# Mutating a minibinder against a DUF2141 domain-containing protein

The target is a DUF2141 domain-containing protein from Luminiphilus syltensis.

Target sequence: MANAALSEVEYAIEVNVTGAEPENGQMLISLFNASEDFLVTPLVQTIVPVDEQGNVSSSLGSHPPGYYAIAVVYDINKNGELDTGWFGIPKEEIGVSNNAKGRFGPSKWNDARFLLTDAPVKMEIQLAKAVP

Starting binder sequence: MQFVFAPGPPRTEEGRRLLRYARRLFDDLNDNPRNPRRQLRRIRRELREALRRLRRRDDPDRNAIRGVQQAIFQVRWHLRELDRD

Backbone model:
């Protein structure tokens, strides 16, 4: 009984993103649950408007115990077409769980992942420029 | 540098496979940047080939194409920065 109940229990993953301009734009938030899917195929993806303090808070649902990672992209123009910024220096700011960063490319799964075990997790993510 | 490969997930198995491969190339570079200029040129070559393959499909995977295009842009930026030295 107890082992079966624990295997079916899910816990909430919540995220707070800071560093956006107040009441300006929206946040594209992606949750990943496997190394091979990281930054390619999210388990959950949602779009949340930036609040009056320049923050976003969102639930990413409840999930079984395991490793997860979060990536966020700040979409200032709200058009959902992030690739349209390639004609100039991108203004897009991004964040990854644990504030993980890559030197010449994206951060690694092992640096970004966090463990969900037996309680809800609240992840704090700080936006940073994608390109210096 | 941080980037997101696509605004939405790839729609095809080919698109997923190509973006996972791109991800692994960047992981290898970040783990072991012994000759980053040469490694980035290899990544650029691989991404350009991937882009050609994706565009030739009758029903192209637009999400995969956008992800590869963004990756090529970022590689070019890093190569430009390295060449300024």
């Amino acid at each position: 009984m107890a082992n079966a109940a624990l295997s079916e229990v899910e816990y909430a993953i919540e995220v707070n993103v800071t560093g956006a301009e107040p009441e300006n734009g929206q946040m594209l938030i992606s949750l990943f649950n496997a190394s091979e899917d990281f930054l390619v195929t999210p388990l959950v993806q949602t779009i949340v408007p930036v609040d009056e303090q320049g923050n976003v808070s969102s639930s990413l649902g409840s999930h079984p115990p395991g490793y997860y990672a979060i990536a966020v992209v700040y979409d200032i123009n709200k058009n959902g077409e992030l690739d349209t910024g390639w004609f100039g220096i991108p203004k897009e700011e991004i964040g990854v769980s644990n504030n993980a960063k890559g030197r010449f490319g994206p951060s690694k799964w092992n640096d970004a992942r966090f463990l969900l075990t037996d309680a809800p997790v609240k992840m704090e993510i700080q936006l940073a420029k994608a390109v210096p | 540098m941080q980037f997101v490969f696509a605004p939405g997930p790839p729609r095809t198995e080919e698109g997923r496979r190509l973006l996972r491969y791109a991800r692994r190339l960047f992981d290898d570079l970040n783990d072991n940047p012994r000759n980053p200029r040469r490694q980035l040129r290899r990544i650029r070559r691989e991404l350009r080939e991937a882009l050609r393959r994706l565009r030739r499909r009758d029903d192209p995977d637009r999400n995969a194409i956008r992800g590869v295009q963004q990756a090529i842009f970022q590689v070019r930026w890093h190569l430009r920065e390295l060449d300024r030295d």

All structures and outcomes here are predictions from a structural model, plausible but untested by experiment.

1. F5Q/R23K/L29V/D31L underperforms the starting binder in silico by a wide margin. The model cannot place this mutant reliably on the target. In the starting binder, the first helix rests R23 against target F38 and L29 against target F104, while D31 forms a salt bridge with target K108. F5, in the N-terminal loop, only grazes target L39 and V40. Leucine cannot replace a salt bridge, but any of the mutations could contribute. The starting binder remains the baseline, the best design so far.

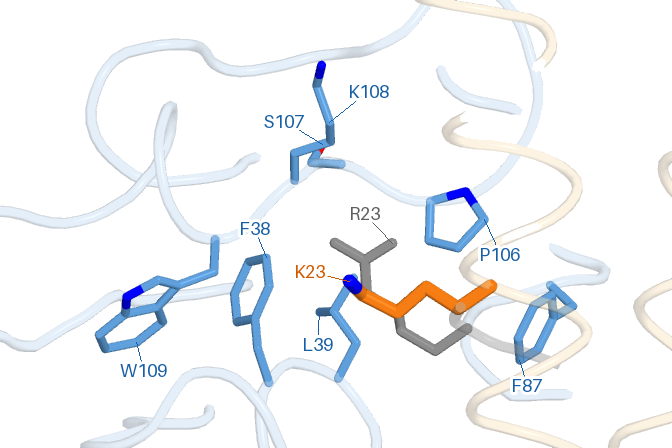
R23K near target F38, L39 and P106, with the old side chain in gray, the new one in orange and target residues in blue. Throughout, dashed lines are the polar contacts of just the one model drawn; only those that persist from model to model count as bonds in the text.

2. R23K/L29V/D31L also falls far below the baseline in silico. Again no dependable pose emerges, so the helix mutations are enough to cause the loss without F5Q. Lysine keeps arginine's charge but lacks its broad guanidinium group, valine has less reach toward target F104 than leucine, and D31L removes the charge facing target K108. Their effects cannot be separated here.

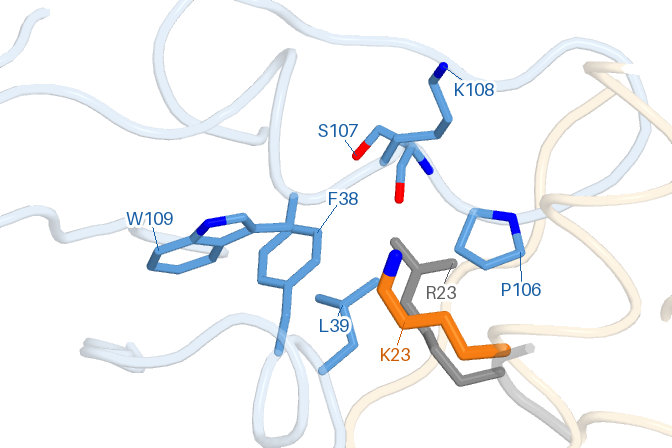
R23K near target F38, P106 and K108, with the mutant laid onto the baseline's pose.

3. Q2W performs about as well as the baseline in silico. Q2, in the N-terminal loop, makes only glancing contact with the target. Tryptophan lies against target I94, K101, A128 and A130, and its backbone hydrogen-bonds to that of A130. The added contact brings no clear predicted benefit, and the mutation is not kept.

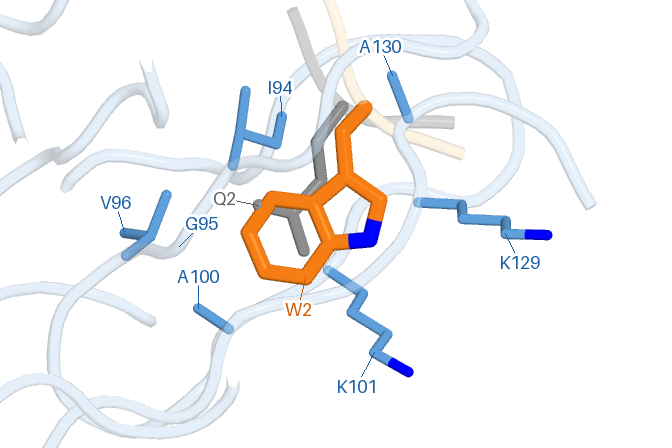
Q2W beside target I94, K101 and A130.

4. G8N outperforms the baseline in silico. The loop glycine merely brushes target Q45, whereas asparagine hydrogen-bonds to the backbone of target G80. Nearby, binder P7 gains a backbone hydrogen bond to target Q45. Binder R16 and F73 also meet target T41 and G88, respectively, though binder N30 no longer packs against target G102. The gain belongs to this single mutation and may come from the new bonds or from a less flexible loop. G8N joins the baseline.

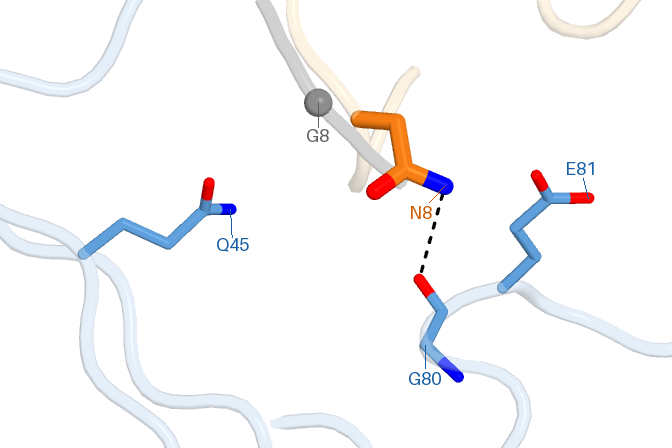
G8N with target Q45, G80 and E81.

5. With Q2N/V4I/P7F/Q70N, the mutant outperforms the new baseline in silico. In the N-terminal loop, N2 stays against target I94 and adds a hydrogen bond to its backbone. I4 packs against target L39, V73, L82 and I94, which valine scarcely reached. F7 trades proline's contact with target L82 for L28, Q45 and I47, keeping the backbone bond to Q45. In the third helix, N70 retains target T84 but leaves L82.

Fuller hydrophobic packing by I4 and F7 is a plausible explanation, though neither is tested alone. The improvement comes even as binder N8 loses its bond to target G80 and binder R20 loses its polar contacts with target E36 and D37. All four mutations are carried forward.

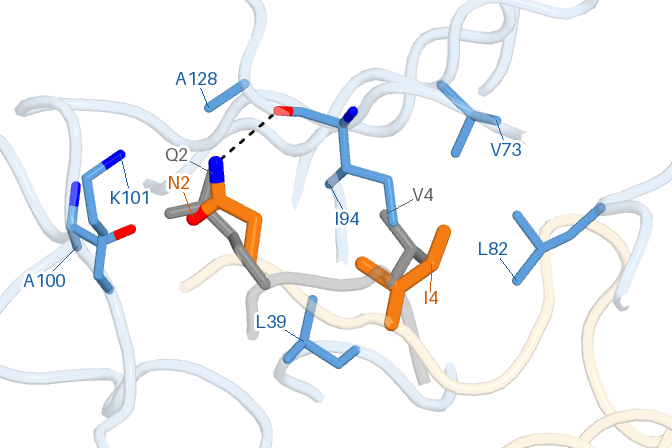
Q2N and V4I among target L39, V73, L82 and I94.

6. R16K leaves performance in silico essentially unchanged. The first-helix arginine packs against target V40, while lysine only skims V40 and T41. Meanwhile binder R20 regains its hydrogen bond to the backbone of target E36 and its salt bridge with D37. Either these changes offset each other or none matters much. The baseline keeps R16.

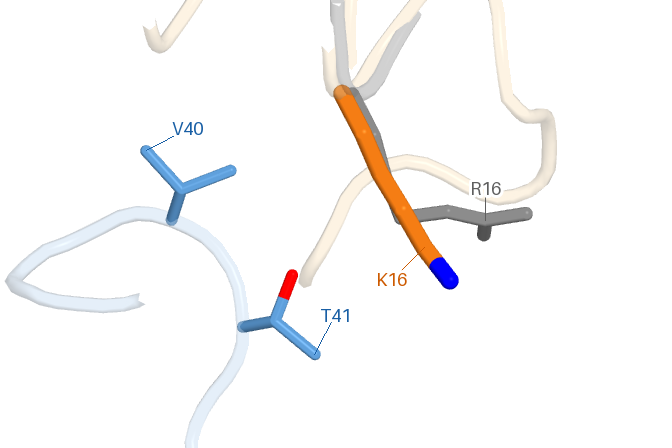
R16K next to target V40 and T41.

7. F5I/R20F/R23S underperforms heavily in silico. In the baseline, binder R23 reaches from the first helix to hydrogen-bond with the backbone of target S35, E36 and F38. Serine is too short to do this and only grazes target P106. F20 keeps contact with target E36 but loses V40, and I5 retains little of phenylalanine's contact with target L39. Losing the arginine's bonds is a likely cost, although all three positions give something up.

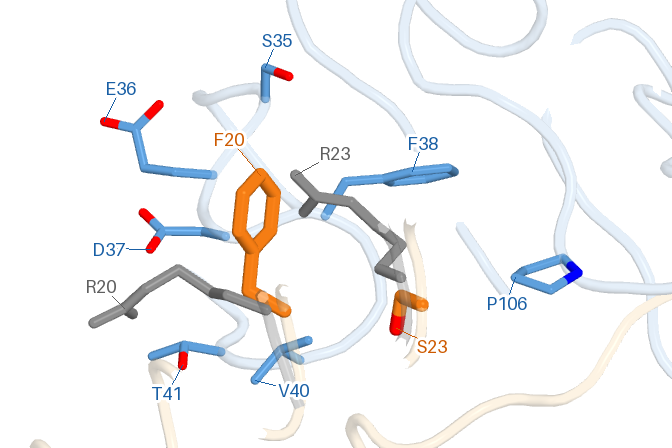
R23S and R20F near target S35, E36, F38 and V40.

8. R20L/R23H/P33Q/P36A underperforms the baseline in silico. L20 preserves packing against target E36 and V40. H23 hydrogen-bonds to the backbone of target F38 and S107, but gives up arginine's bonds to S35 and E36. In the loop after the first helix, Q33 makes firmer contact with target R103 and F104, and A36 in the second helix still touches F104. Histidine's partial replacement of the bonds may explain a milder loss than in the serine mutant, but the accompanying mutations differ too.

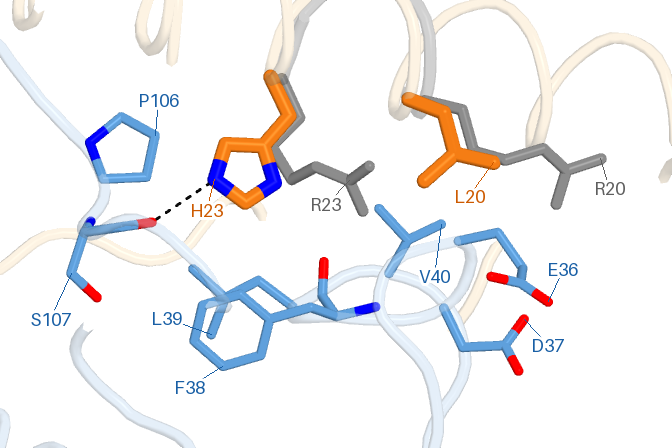
R23H and R20L near target E36, F38, V40 and S107.

9. F3L/F7L/F26I/N70F underperforms by a large margin in silico. Three aromatic rings become smaller aliphatic groups. Binder L3 keeps target P106 but loses G105, and I26 in the first helix loses target F104. L7 still touches target L28 but shifts toward G80 and L82, leaving I47 and the backbone bond to Q45. F70 finds no stable partner where asparagine met target T84. The flat rings probably cover these surfaces better, though the loss cannot be assigned to one site.

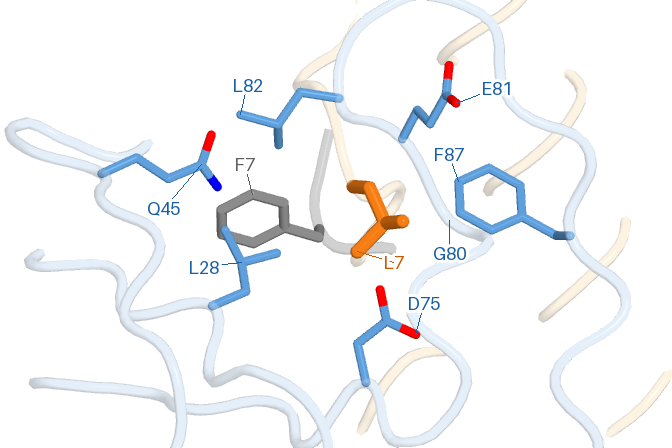
F7L among target L28, Q45, G80 and L82.

10. In silico, F7M/R66Q/F73Y underperforms the baseline. Methionine keeps the backbone bond to target Q45 and touches L28, V73, D75, G80, E81 and L82, but no longer packs against Q45 or I47. In the binder's third helix, Q66 loses arginine's salt bridge with target E81, and Y73 moves from target T84 toward I89 while keeping G88. The wider spread of contacts at position 7 does not rescue this mutant, and the lost salt bridge may also matter.

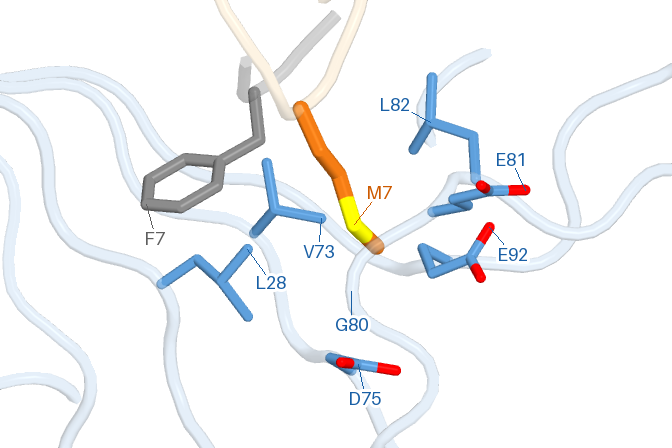
F7M among target L28, V73, D75 and L82.

11. L18Y is on a par with the baseline in silico. This first-helix position makes no lasting contact with the target as either leucine or tyrosine, which fits the neutral result. Binder R20 again picks up a bond to the backbone of target E36, without evident benefit. L18 stays.

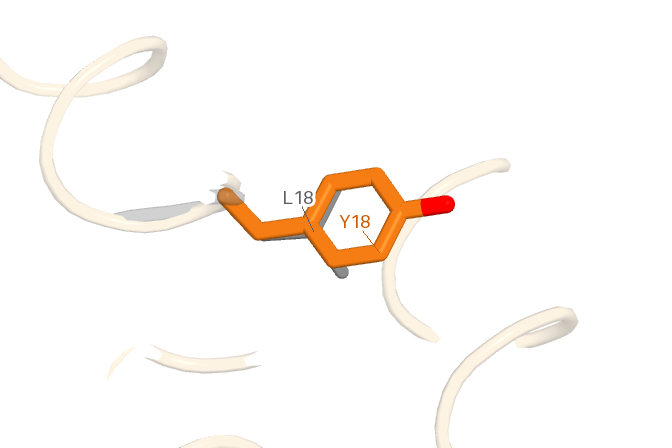
L18Y, with no target residue close enough to be drawn.

12. A6E/L19F/D31G severely underperforms in silico. The model finds no trustworthy placement, so only the old contacts can guide an explanation. Binder A6 lies lightly against target L82, L19 packs against target V40, and D31 pairs with target K108. Glutamate brings charge near a hydrophobic residue, phenylalanine may crowd V40, and glycine both removes the salt bridge and tends to destabilize a helix. As in the first two mutants, replacing D31 coincides with losing the pose.

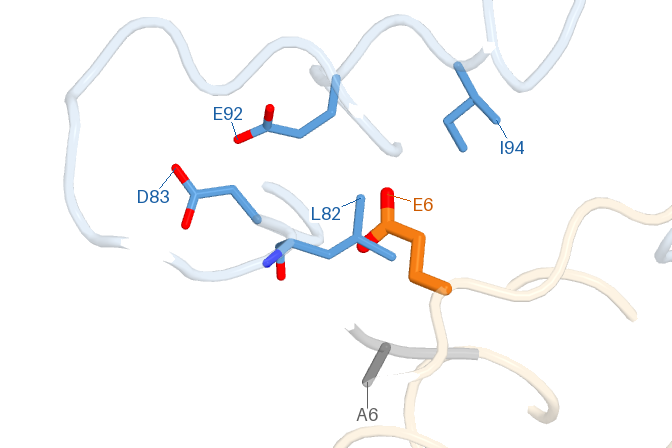
A6E near target L82, D83 and E92, with the mutant laid onto the baseline's pose.

13. F3Y/P10L/H78I performs far below the baseline in silico. Y3 keeps target P106 but loses G105, L10 loosens proline's contact with target V40, and I78 in the third helix still meets target F104. The N-terminal loop also shifts: binder N2 swaps its bond to target I94 for bonds to A100 and A130, and binder F7 stops packing against target Q45 and I47. The added hydroxyl or the loss of a rigid proline may unsettle the loop.

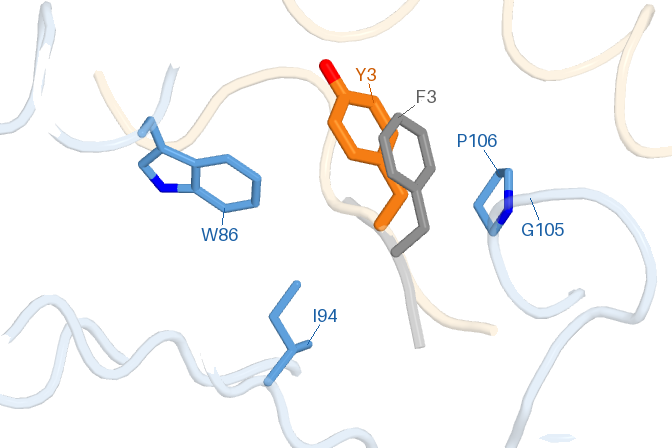
F3Y beside target W86, I94, G105 and P106.

14. A6D/L19V/L29F underperforms in silico. Binder V19 still touches target V40, and F29 still touches target F104. D6 gives up alanine's faint contact with target L82. Elsewhere, binder F5 leaves target L39, and binder N30 loses its bond to the backbone of target P106. These small changes do not clearly explain the result, though altered side-chain sizes could change how the first helix sits.

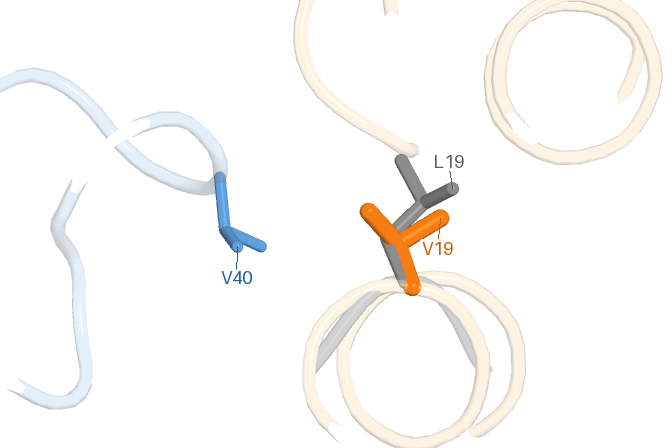
L19V next to target V40.

15. M1I/F7Y/F26Q underperforms sharply in silico. I1 keeps the backbone bond to target G102 and adds contact with P132. Y7 keeps the backbone bond to target Q45 but, like methionine, leaves I47 for the region around G80, E81 and L82. Q26 retains target P106 and loses F104 and G105. A polar amide probably suits that nonpolar surface poorly, and tyrosine's hydroxyl may prevent the ring from sitting as F7 does.

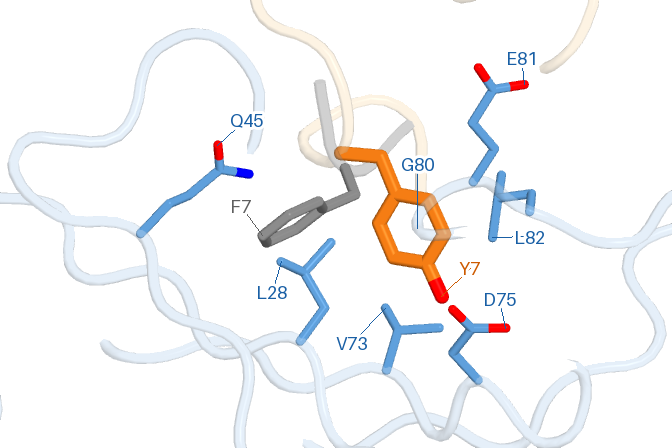
F7Y among target L28, Q45, V73 and L82.

16. D27Q/N30D/V75A outperforms the baseline in silico. Binder D27 hardly reaches target S107 and K108, while the longer Q27 hydrogen-bonds to the backbone of S107 and packs against K108. One helical turn along, N30 bonds to the backbone of target R103, F104 and P106. D30 instead bonds to R103, F104 and G105, and also packs against R103 and F104. Position 75 has no steady target contact before or after, but its neighbor, binder Q74, gains a bond to the backbone of target F104.

A carboxylate is well suited to accepting hydrogen bonds from consecutive backbone NH groups, so D30 may cap this target loop while Q27 holds it further along. Neither is tested alone, and all three mutations enter the baseline.

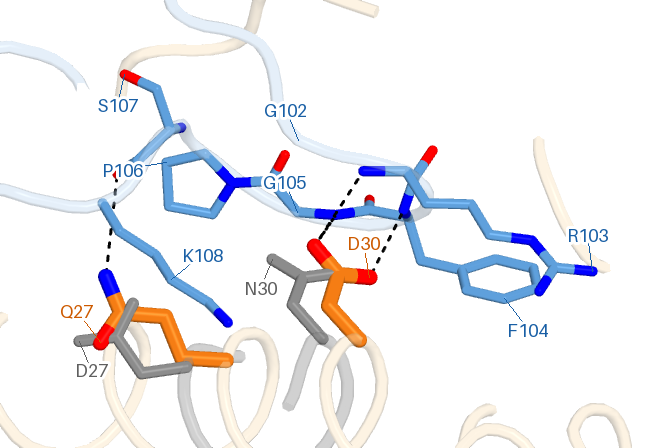
N30D and D27Q along the target loop from G102 to K108.

17. F7I/L19V/L29F/F73P underperforms the updated baseline greatly in silico. I7 touches target L28 and L82 and keeps the backbone bond to Q45, but loses I47. Binder I4 also leaves target I94. V19 and F29 keep their partners, target V40 and F104, as they did in mutant 14. P73 shifts from target T84 to G88 and puts a proline in the third helix, where it may break the backbone hydrogen bonding. Both poorer loop packing and a strained helix could contribute.

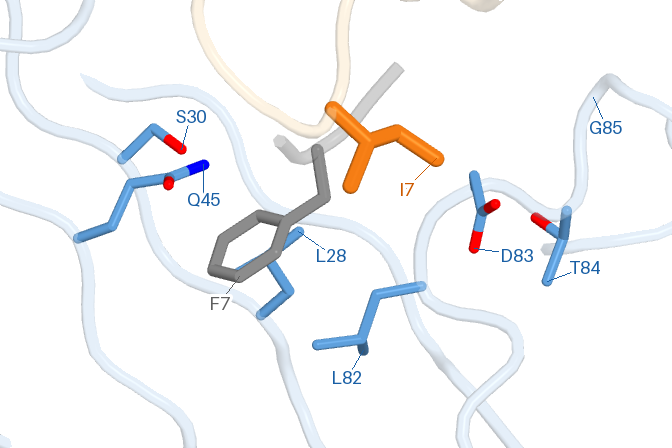
F7I near target L28, Q45 and L82.

18. For L29M/D30K/D31L/N70F, the outcome in silico is far below the baseline. No reliable complex is predicted. D30K puts a positive charge where a carboxylate engaged the backbone of target R103, F104 and G105. D31L removes the salt bridge with target K108, N70F removes a hydrogen bond to target T84, and L29M changes a side chain resting on target F104. Reversing the charge beside target R103 and K108 is probably unfavorable, though its share is unknown.

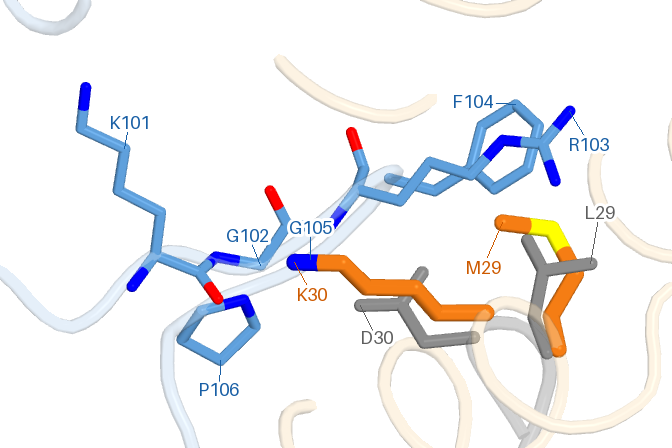
D30K and L29M near target R103, F104 and G105, with the mutant laid onto the baseline's pose.

The best design is mutant 16, which carries Q2N/V4I/P7F/G8N/D27Q/N30D/Q70N/V75A relative to the starting binder. It far outperforms that binder in silico, and its interface is modelled with confidence.

Final binder sequence: MNFIFAFNPPRTEEGRRLLRYARRLFQDLDDNPRNPRRQLRRIRRELREALRRLRRRDDPDRNAIRGVQNAIFQARWHLRELDRD

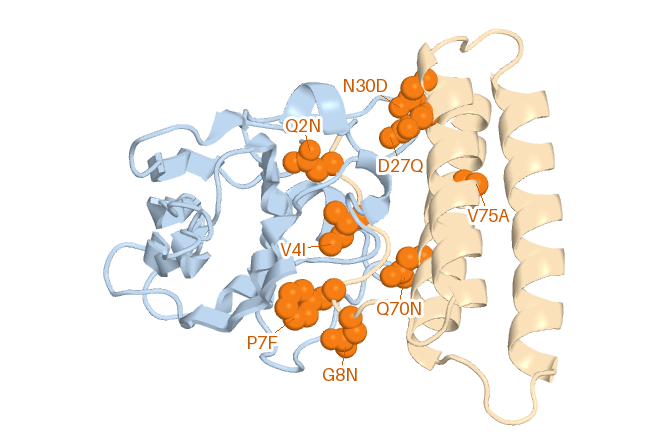
The final complex, with the target in pale blue, the binder in pale orange and the side chains that differ from the start as orange spheres.

For this target, the predictions favor an N-terminal loop that covers hydrophobic surface. That means isoleucine at binder position 4 against target V73, L82 and I94, and phenylalanine at position 7 against target L28, Q45 and I47. Asparagine at position 8 helps, and asparagine at position 2 can bond to the backbone of target I94.

They also favor close engagement of the target loop from R103 to K108. Binder F3 and F26 cover target G105 and P106, while binder F26, L29, P36, L40 and H78 gather around target F104. Binder Q27 and D30 supply hydrogen bonds to the loop's backbone, and D31 supplies a negative charge for target K108. Further along the interface, the long binder R23 bonds to the backbone of target S35, E36 and F38, and binder P10 and L19 rest on target V40.

The changes to avoid are those that remove these features. Every mutant replacing D31 loses its predicted pose, and every mutant replacing F3, F7, R23, F26 or L29 underperforms in silico, although each of these replacements comes with other mutations. Lysine at position 30 and proline in the third helix also look unpromising. Extra bulk alone, as in Q2W or L18Y, brings no predicted gain.